Side-chain changes in a minibinder against phosphoribosylpyrophosphate synthetase

The starting design is a 79-residue minibinder that rests mainly through its fourth helix, with help from its second, on phosphoribosylpyrophosphate synthetase from Bacteroidota.

Target sequence: MEKTNMDSLVTVLAAVEKLGFQSQFEVNGKNLVSLKTDQHFLSTEVKIAHYYRFEGESSPDDSSIMYAIECNTGEKGTLIDGYGPSANLETANFITTVNSIKK

Starting binder: PSRAEIERLVAETARQLENVEFTAAQMEKMARRYEALRALLPGASLDEIFEAAERLPPRARRRFNYFFRRGHILRRLRQ

Predicted complex (target, then binder):
Amino acid sequence: MEKTNMDSLVTVLAAVEKLGFQSQFEVNGKNLVSLKTDQHFLSTEVKIAHYYRFEGESSPDDSSIMYAIECNTGEKGTLIDGYGPSANLETANFITTVNSIKK
Amino acid sequence: PSRAEIERLVAETARQLENVEFTAAQMEKMARRYEALRALLPGASLDEIFEAAERLPPRARRRFNYFFRRGHILRRLRQ
């Protein structure tokens, strides 16, 4: 599911917002933190419902990825990061851990 | 820019972000705000900016860090 540029990212974000993914998440250390609720979630407490890649056309280093995440509390939101060489290490590690648990 | 000036602009930006929702509808405005901040801090390294953000209260710090990292991503996607 690829579209390039900021417009593609904004379009996908609007779509997942309509599906209820309205919180903004950030990784801090080993936890996912909601900017909306200030709740902290371990990797065992979330699942990735959808994910989308957005490639930069000039370099692989410009790529990004969006994760639509459901928390065990019912909170839903998005986590946006760089992809591949551009990925934030803490975020990449969090996602890797979630994926290693995912069924 | 001096450390004090970086801290002042980071704190001011954090205050501007206090009630902002980082929704799809706000992304273009946030991208513009990111560029405006970067224009006021020519030569400041990312490390210096994030170090200045460490002085913010925890909630404001998380929101500033989210804003700044997303602005960087959006800039890179605007080829």
């Amino acid at each position: 599911m690829e579209k390039t540029n900021m417009d593609s990212l904004v379009t996908v974000l609007a779509a997942v917002e309509k599906l209820g993914f309205q919180s903004q998440f950030e990784v801090n250390g080993k936890n996912l933190v909601s900017l909306k609720t200030d709740q902290h979630f371990l990797s065992t407490e979330v699942k990735i419902a959808h994910y989308y890649r957005f490639e930069g056309e000039s370099s692989p280093d410009d790529s990004s990825i969006m994760y639509a995440i459901e928390c065990n509390t019912g909170e839903k939101g998005t986590l946006i990061d760089g992809y591949g060489p551009s990925a934030n290490l803490e975020t990449a590690n969090f996602i890797t851990t979630v994926n290693s648990i995912k069924k | 820019p001096s450390r004090a000036e970086i801290e002042r602009l980071v704190a001011e930006t954090a205050r501007q972000l206090e009630n902002v929702e980082f929704t799809a509808a706000q992304m273009e405005k946030m991208a513009r705000r990111y560029e405006a901040l970067r224009a006021l801090l020519p030569g400041a390294s990312l490390d210096e900016i994030f170090e200045a953000a460490e002085r913010l209260p925890p909630r404001a710090r998380r929101r500033f860090n989210y804003f700044f990292r997303r602005g960087h991503i959006l800039r890179r996607l605007r080829q």

Binder helix 2 lies against the target helix bearing V10, L13 and A14. Helix 4 crosses the target's strands, pairs arginines with the acidic target residues D38, E26 and D62, and ends with leucines beside target M6. All structures and outcomes here are computed, so experiments might show something different.

Each mutant is built on and compared with the reference, the best design so far. Residues belong to the binder unless marked as the target's.

1. Would T23H, at a loop threonine that only grazes target L13 and E17, hurt predicted binding? No, it likely has no real effect, and the starting design remains the reference. The histidine just brushes target E17, Q22 and Q24, probably too lightly to matter.

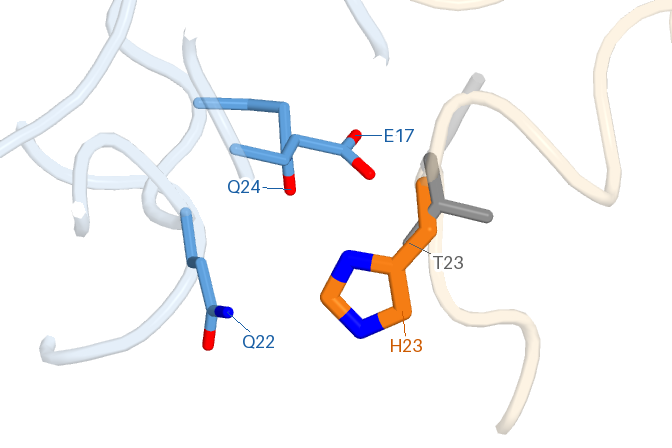
T23H near target E17, Q22 and Q24, with the old side chain gray, the new one orange and target residues blue. Here and below, any dashes link polar atoms that lie close in one sampled model; the description keeps to bonds found in a majority of the models.

2. T23G removes that loop side chain, and R62I replaces a helix 4 arginine that touches target V33 and forms a salt bridge with target D38. Does predicted binding go down? No, it goes up, and both changes enter the reference. I62 lies against target E26, N28 and V33, while R61 gains a hydrogen bond to target N28. A compact hydrophobic side chain may suit this strand surface, though the glycine could also contribute.

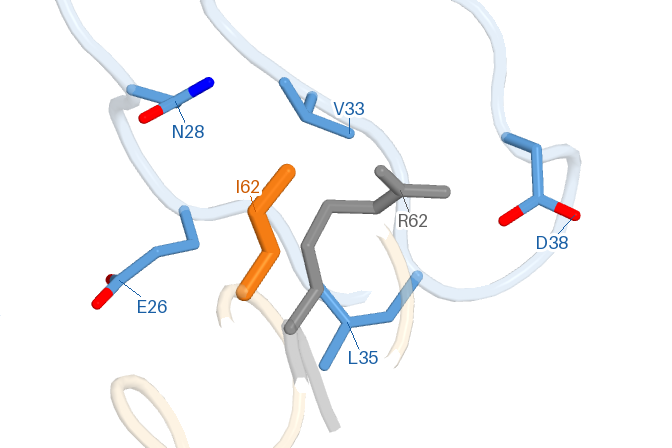
R62I among target E26, N28, V33, L35 and D38.

3. What is the predicted effect of R61Q, which replaces the helix 4 arginine now hydrogen-bonded to target N28? None. The glutamine makes no lasting contact with the target, which suggests that the bond is dispensable. The reference stays.

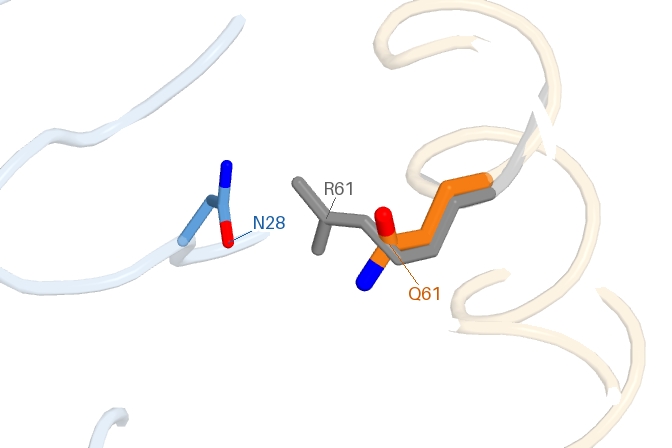
R61Q beside target N28.

4. True or false: R63A, at a helix 4 arginine that hydrogen-bonds to the backbone of target L35, weakens modelled binding? False; it barely shifts, and the change is not kept. Alanine only skims target L35, but R59 takes up a bond to that backbone and may compensate.

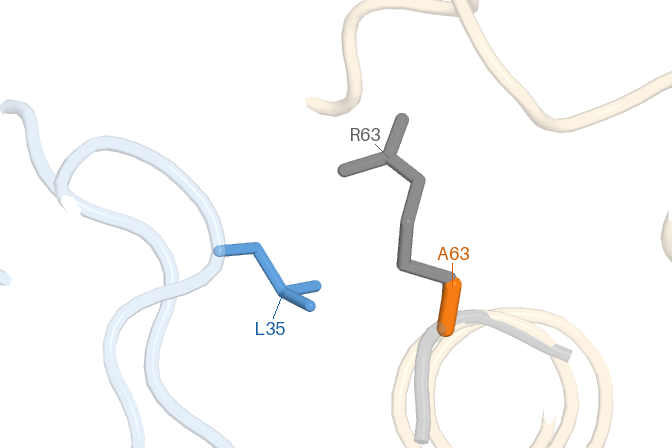
R63A beside target L35.

5. R61 bonds to target N28, and I62 rests on target E26, N28 and V33. Is a mutant with R61N and I62M predicted to bind more tightly than the reference? No, it comes out weaker. N61 loses contact, and M62 lies on target V33 and L35, away from target E26 and N28. Since R61Q is tolerated, a poorer fit of the flexible methionine is plausible, but the two changes are not separated.

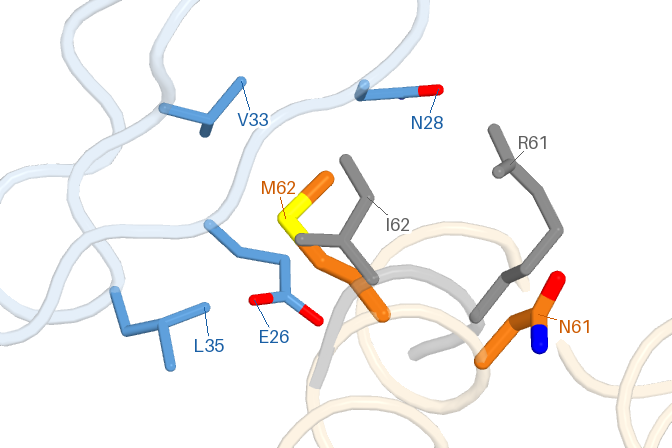
I62M and R61N with target E26, N28, V33 and L35.

6. R61S replaces the same arginine, and Y66N replaces a helix 4 tyrosine lying across target Q24, E26 and L35. Is the prediction a gain, a loss or neutral? Neutral, so neither is kept. S61 has no steady partner, while N66 hydrogen-bonds to target Q24, makes a backbone hydrogen bond with target E26 and stays against target E26 and L35. These polar contacts may offset the loss of the ring.

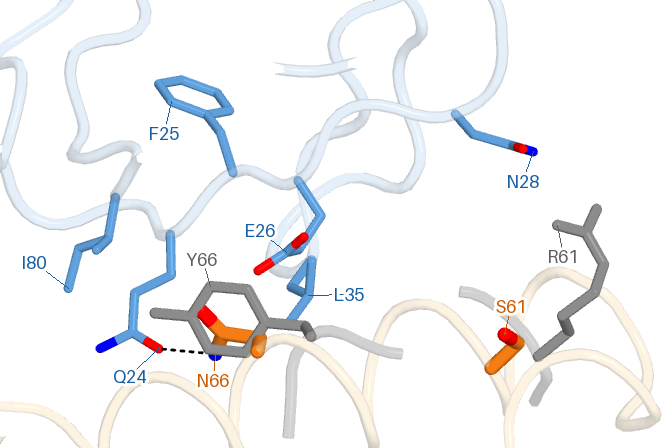
Y66N and R61S with target Q24, E26, N28 and L35.

7. M27 in helix 2 touches target V10 and L13, and the terminal Q79 has a backbone hydrogen bond with target S58. Would M27F with Q79R hurt binding? No, no real effect is expected, and the reference stands. F27 covers target L9, V10 and L13, apparently doing the same hydrophobic job, while R79 merely grazes target S58.

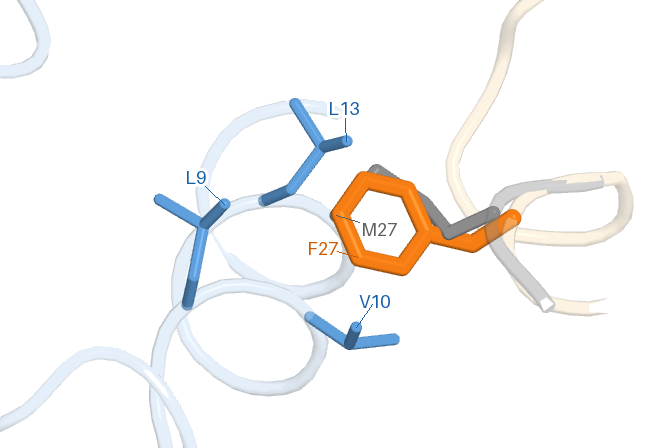
M27F against target L9, V10 and L13.

8. If L74A trims the helix 4 leucine that leans on target M6, does predicted binding drop? No, it rises, and this mutant becomes the reference. A74 has no steady target contact, while I73 gains one with target Y83 and R69 loses one with target N88. The smaller residue may let the helix settle differently, but the contacts do not clearly explain the gain.

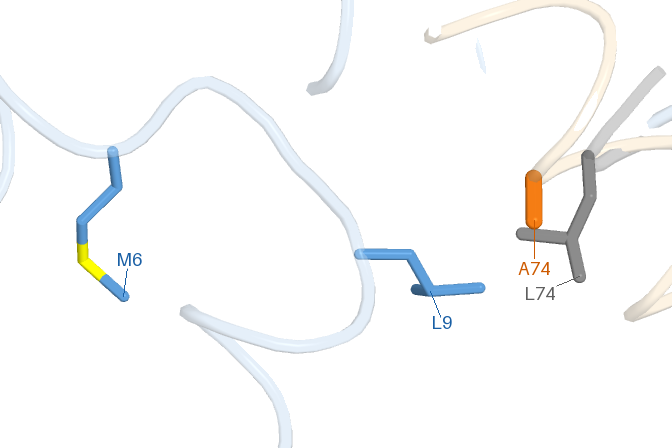
L74A near target M6 and L9.

9. N65 in helix 4 lightly touches target E26. What word describes the predicted consequence of N65D? Decline, and a large one. D65 still only brushes target E26, and I73 loses its contact with target Y83. Aspartate is about the size of asparagine, so the likely cause is repulsion between the new negative charge and the target's glutamate.

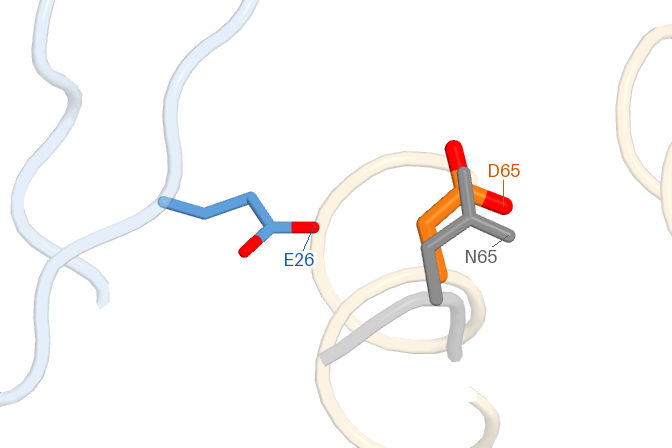
N65D beside target E26.

10. R59 in helix 4 lies against target D38 in a salt bridge, and I62 covers target E26, N28 and V33. True or false: R59K with I62Q makes a weaker binder? True, it is predicted to be much weaker. K59 keeps the salt bridge without the close packing, and Q62 touches only target V33. Burying less surface at either position could be responsible.

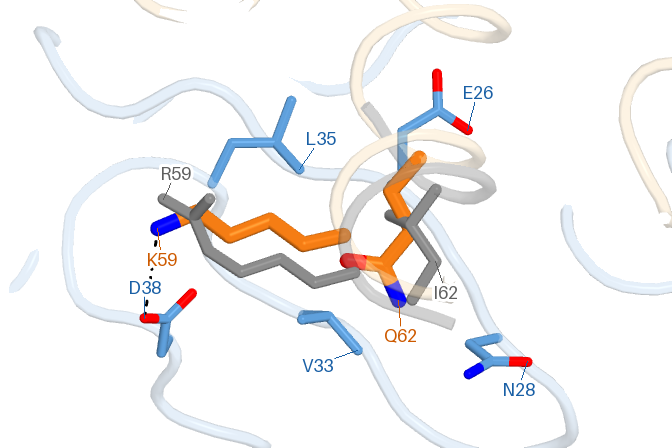
I62Q and R59K with target E26, N28, V33 and D38.

11. I62R restores arginine in place of the isoleucine on target E26, N28 and V33, while Q79R replaces a glutamine now grazing target E57. Is this mutant expected to bind more tightly than the reference? No, far more weakly. R62 touches target V33 and regains its salt bridge with target D38, and R79 rests on target E57. Q79R was tolerated alongside M27F, so the likelier explanation is that the salt bridge cannot make up for isoleucine's fit.

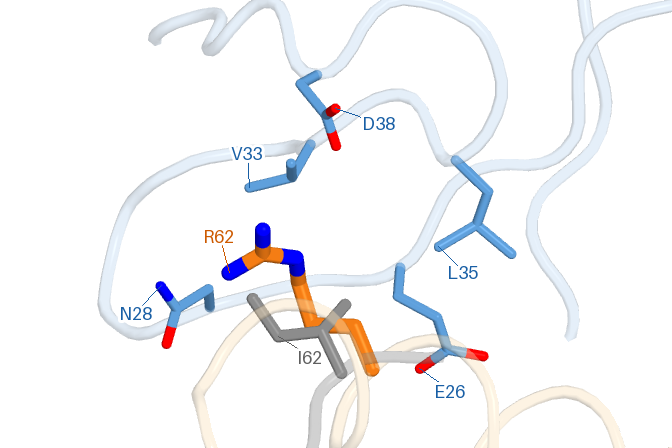
I62R among target E26, N28, V33, L35 and D38.

12. Is Q79N, which shortens the terminal residue that skims target E57, a predicted gain, a loss or neutral? Neutral, and it is not kept. The asparagine has no stable contact, consistent with a chain end that contributes little.

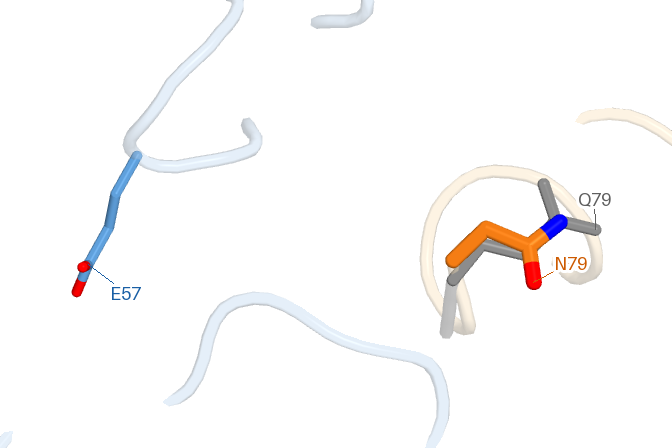
Q79N near target E57.

13. M27 sits on target L9, V10 and L13, and L77 in helix 4 sits on target L9 and F54. Would M27Y with L77R hurt binding? Yes, it is predicted to hurt. Y27 retains only target V10, and R77 moves to target D7 and V10. Both changes bring polar groups to a hydrophobic surface, and either may account for the loss.

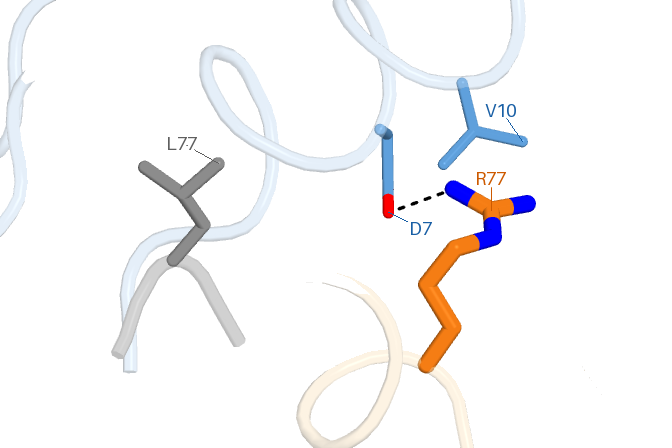
L77R with target D7 and V10, the old binder laid onto the new pose.

14. In helix 4, R70 touches target I80, and I73 touches target I80, G82 and Y83. With R70Q and I73H, does computed binding go down? Yes, it drops. Q70 only brushes target L9 and I80, H73 makes no steady contact, and L77 comes away from target F54. Poorer coverage of the nonpolar target I80 is a plausible cause.

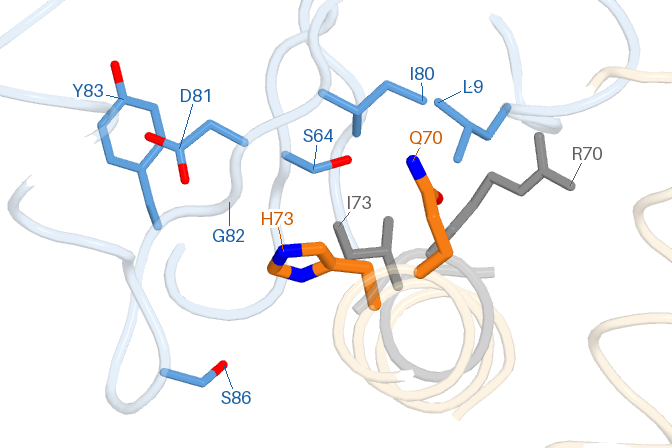
I73H and R70Q with target L9, I80, G82 and Y83.

15. L77 rests on target L9 and F54, while its neighbor R78 has only a glancing contact with target E57. What word sums up the prediction for L77Y with R78K? Decline, by a wide margin. Y77 leaves the hydrophobic patch and just reaches target E55 and G56, and K78 has no lasting partner. Tyrosine may be too bulky for the leucine's place, although the lysine could share the blame.

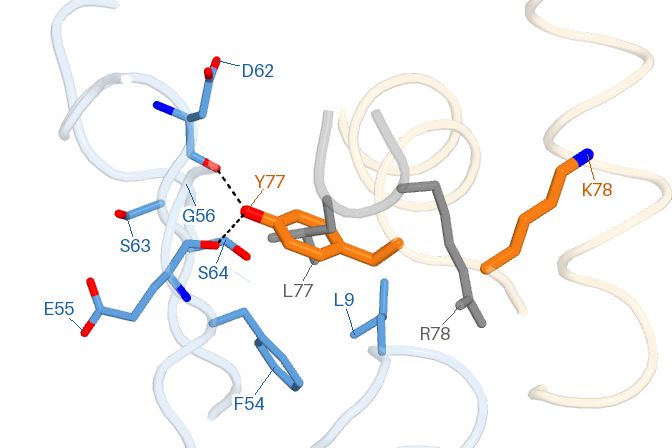
L77Y and R78K with target L9, F54, E55 and G56.

16. R70 lies against target I80, and A74 has no steady target contact. True or false: R70V with A74L weakens predicted binding? False, it strengthens it, and this mutant becomes the reference. V70 keeps the contact with target I80, L74 meets target M6 and L9, and R69 gains a salt bridge with target D81. Because A74L restores the original leucine, only R70V separates this design from mutant 2, an earlier reference. Valine probably suits the nonpolar site and may leave room for the leucine one turn away.

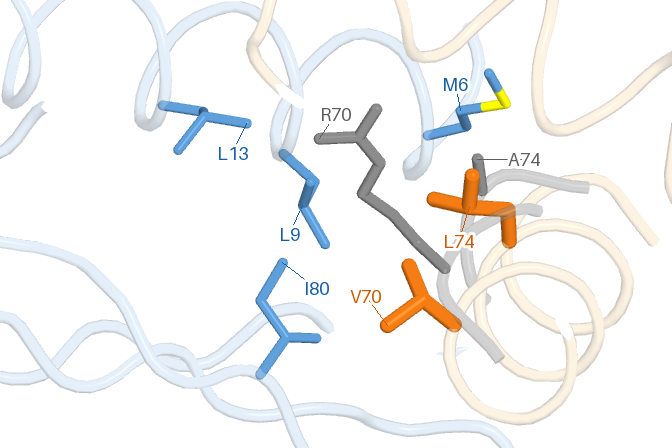
R70V and A74L with target M6, L9, L13 and I80.

17. R59 pairs with target D38, while R69 in helix 4 forms salt bridges with target E26 and D81, bonds to the backbone of target I80 and touches target N88. Does R59I with R69I give tighter modelled binding than the reference? No, it is far weaker. I59 loses contact, and I69 only skims target E26, I80 and N88. Removing the partners of these acidic residues probably explains the loss, though each arginine's share is unknown.

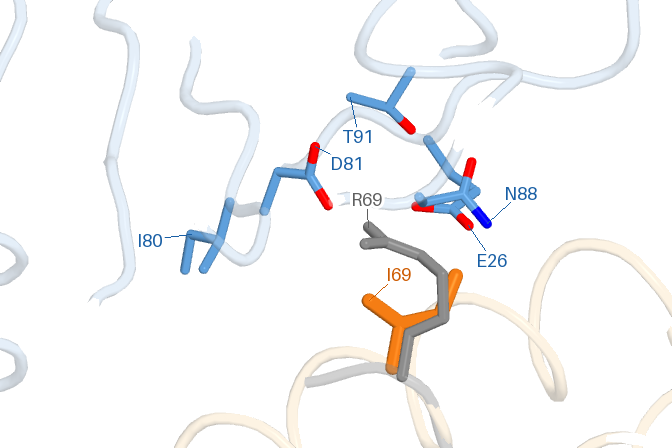
R69I with target E26, I80, D81 and N88.

18. G23 in the loop grazes target L13, E17 and Q24, and R78 now rests on target M6. Is G23K with R78L a predicted gain, a loss or neutral? A loss. K23 lies against target E17 and hydrogen-bonds to target Q22, while L78 has no steady contact. The binder shifts on the target and R69 loses its salt bridge with target D81, which may outweigh the new loop contacts.

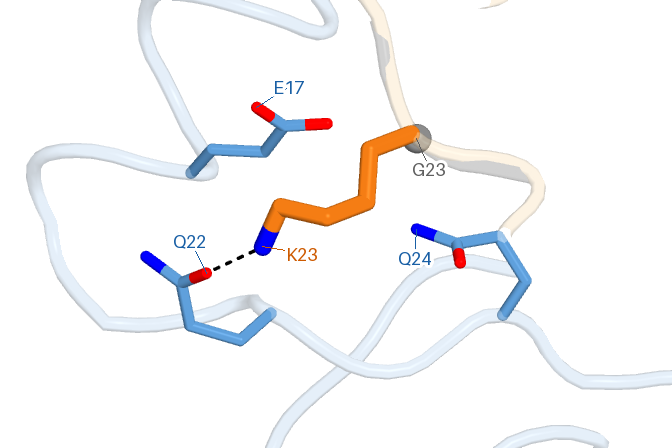
G23K with target E17, Q22 and Q24.

The best design overall is mutant 16, which carries T23G, R62I and R70V. It is predicted to bind far better than the start, and its interface is modelled with confidence.

Final binder: PSRAEIERLVAETARQLENVEFGAAQMEKMARRYEALRALLPGASLDEIFEAAERLPPRARIRFNYFFRVGHILRRLRQ

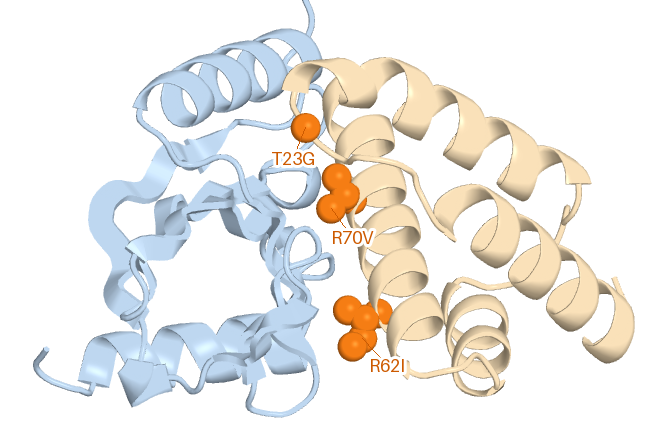
The final complex, with the target pale blue, the binder pale orange and the side chains that differ from the start as orange spheres.

What does this target want from a binder? The predictions favor a helix 4 that combines aliphatic side chains with well-placed arginines. I62 fits the strand surface at target E26, N28 and V33, V70 and I73 cover target I80, and L77 reaches target L9 and F54. L74 meets target M6 and L9 when position 70 is valine, though alanine fares better there alongside R70. Among the arginines, R59 pairs with target D38, R69 with target E26 and D81, and R76, which is never varied, with target D62. On helix 2, position 27 appears to suit a nonpolar side chain such as methionine or phenylalanine, and the best design has glycine in the loop at 23.

Positions 61, 63, 66 and 79 look tolerant of the substitutions seen in the neutral mutants. The predictions argue most directly against a negative charge at 65, beside target E26. On the evidence of paired changes, they also disfavor long or polar side chains at 62, polar replacements at 70 and 73 together, arginine or tyrosine at 77, lysine at 23 combined with leucine at 78, and removing the positive charges at both 59 and 69.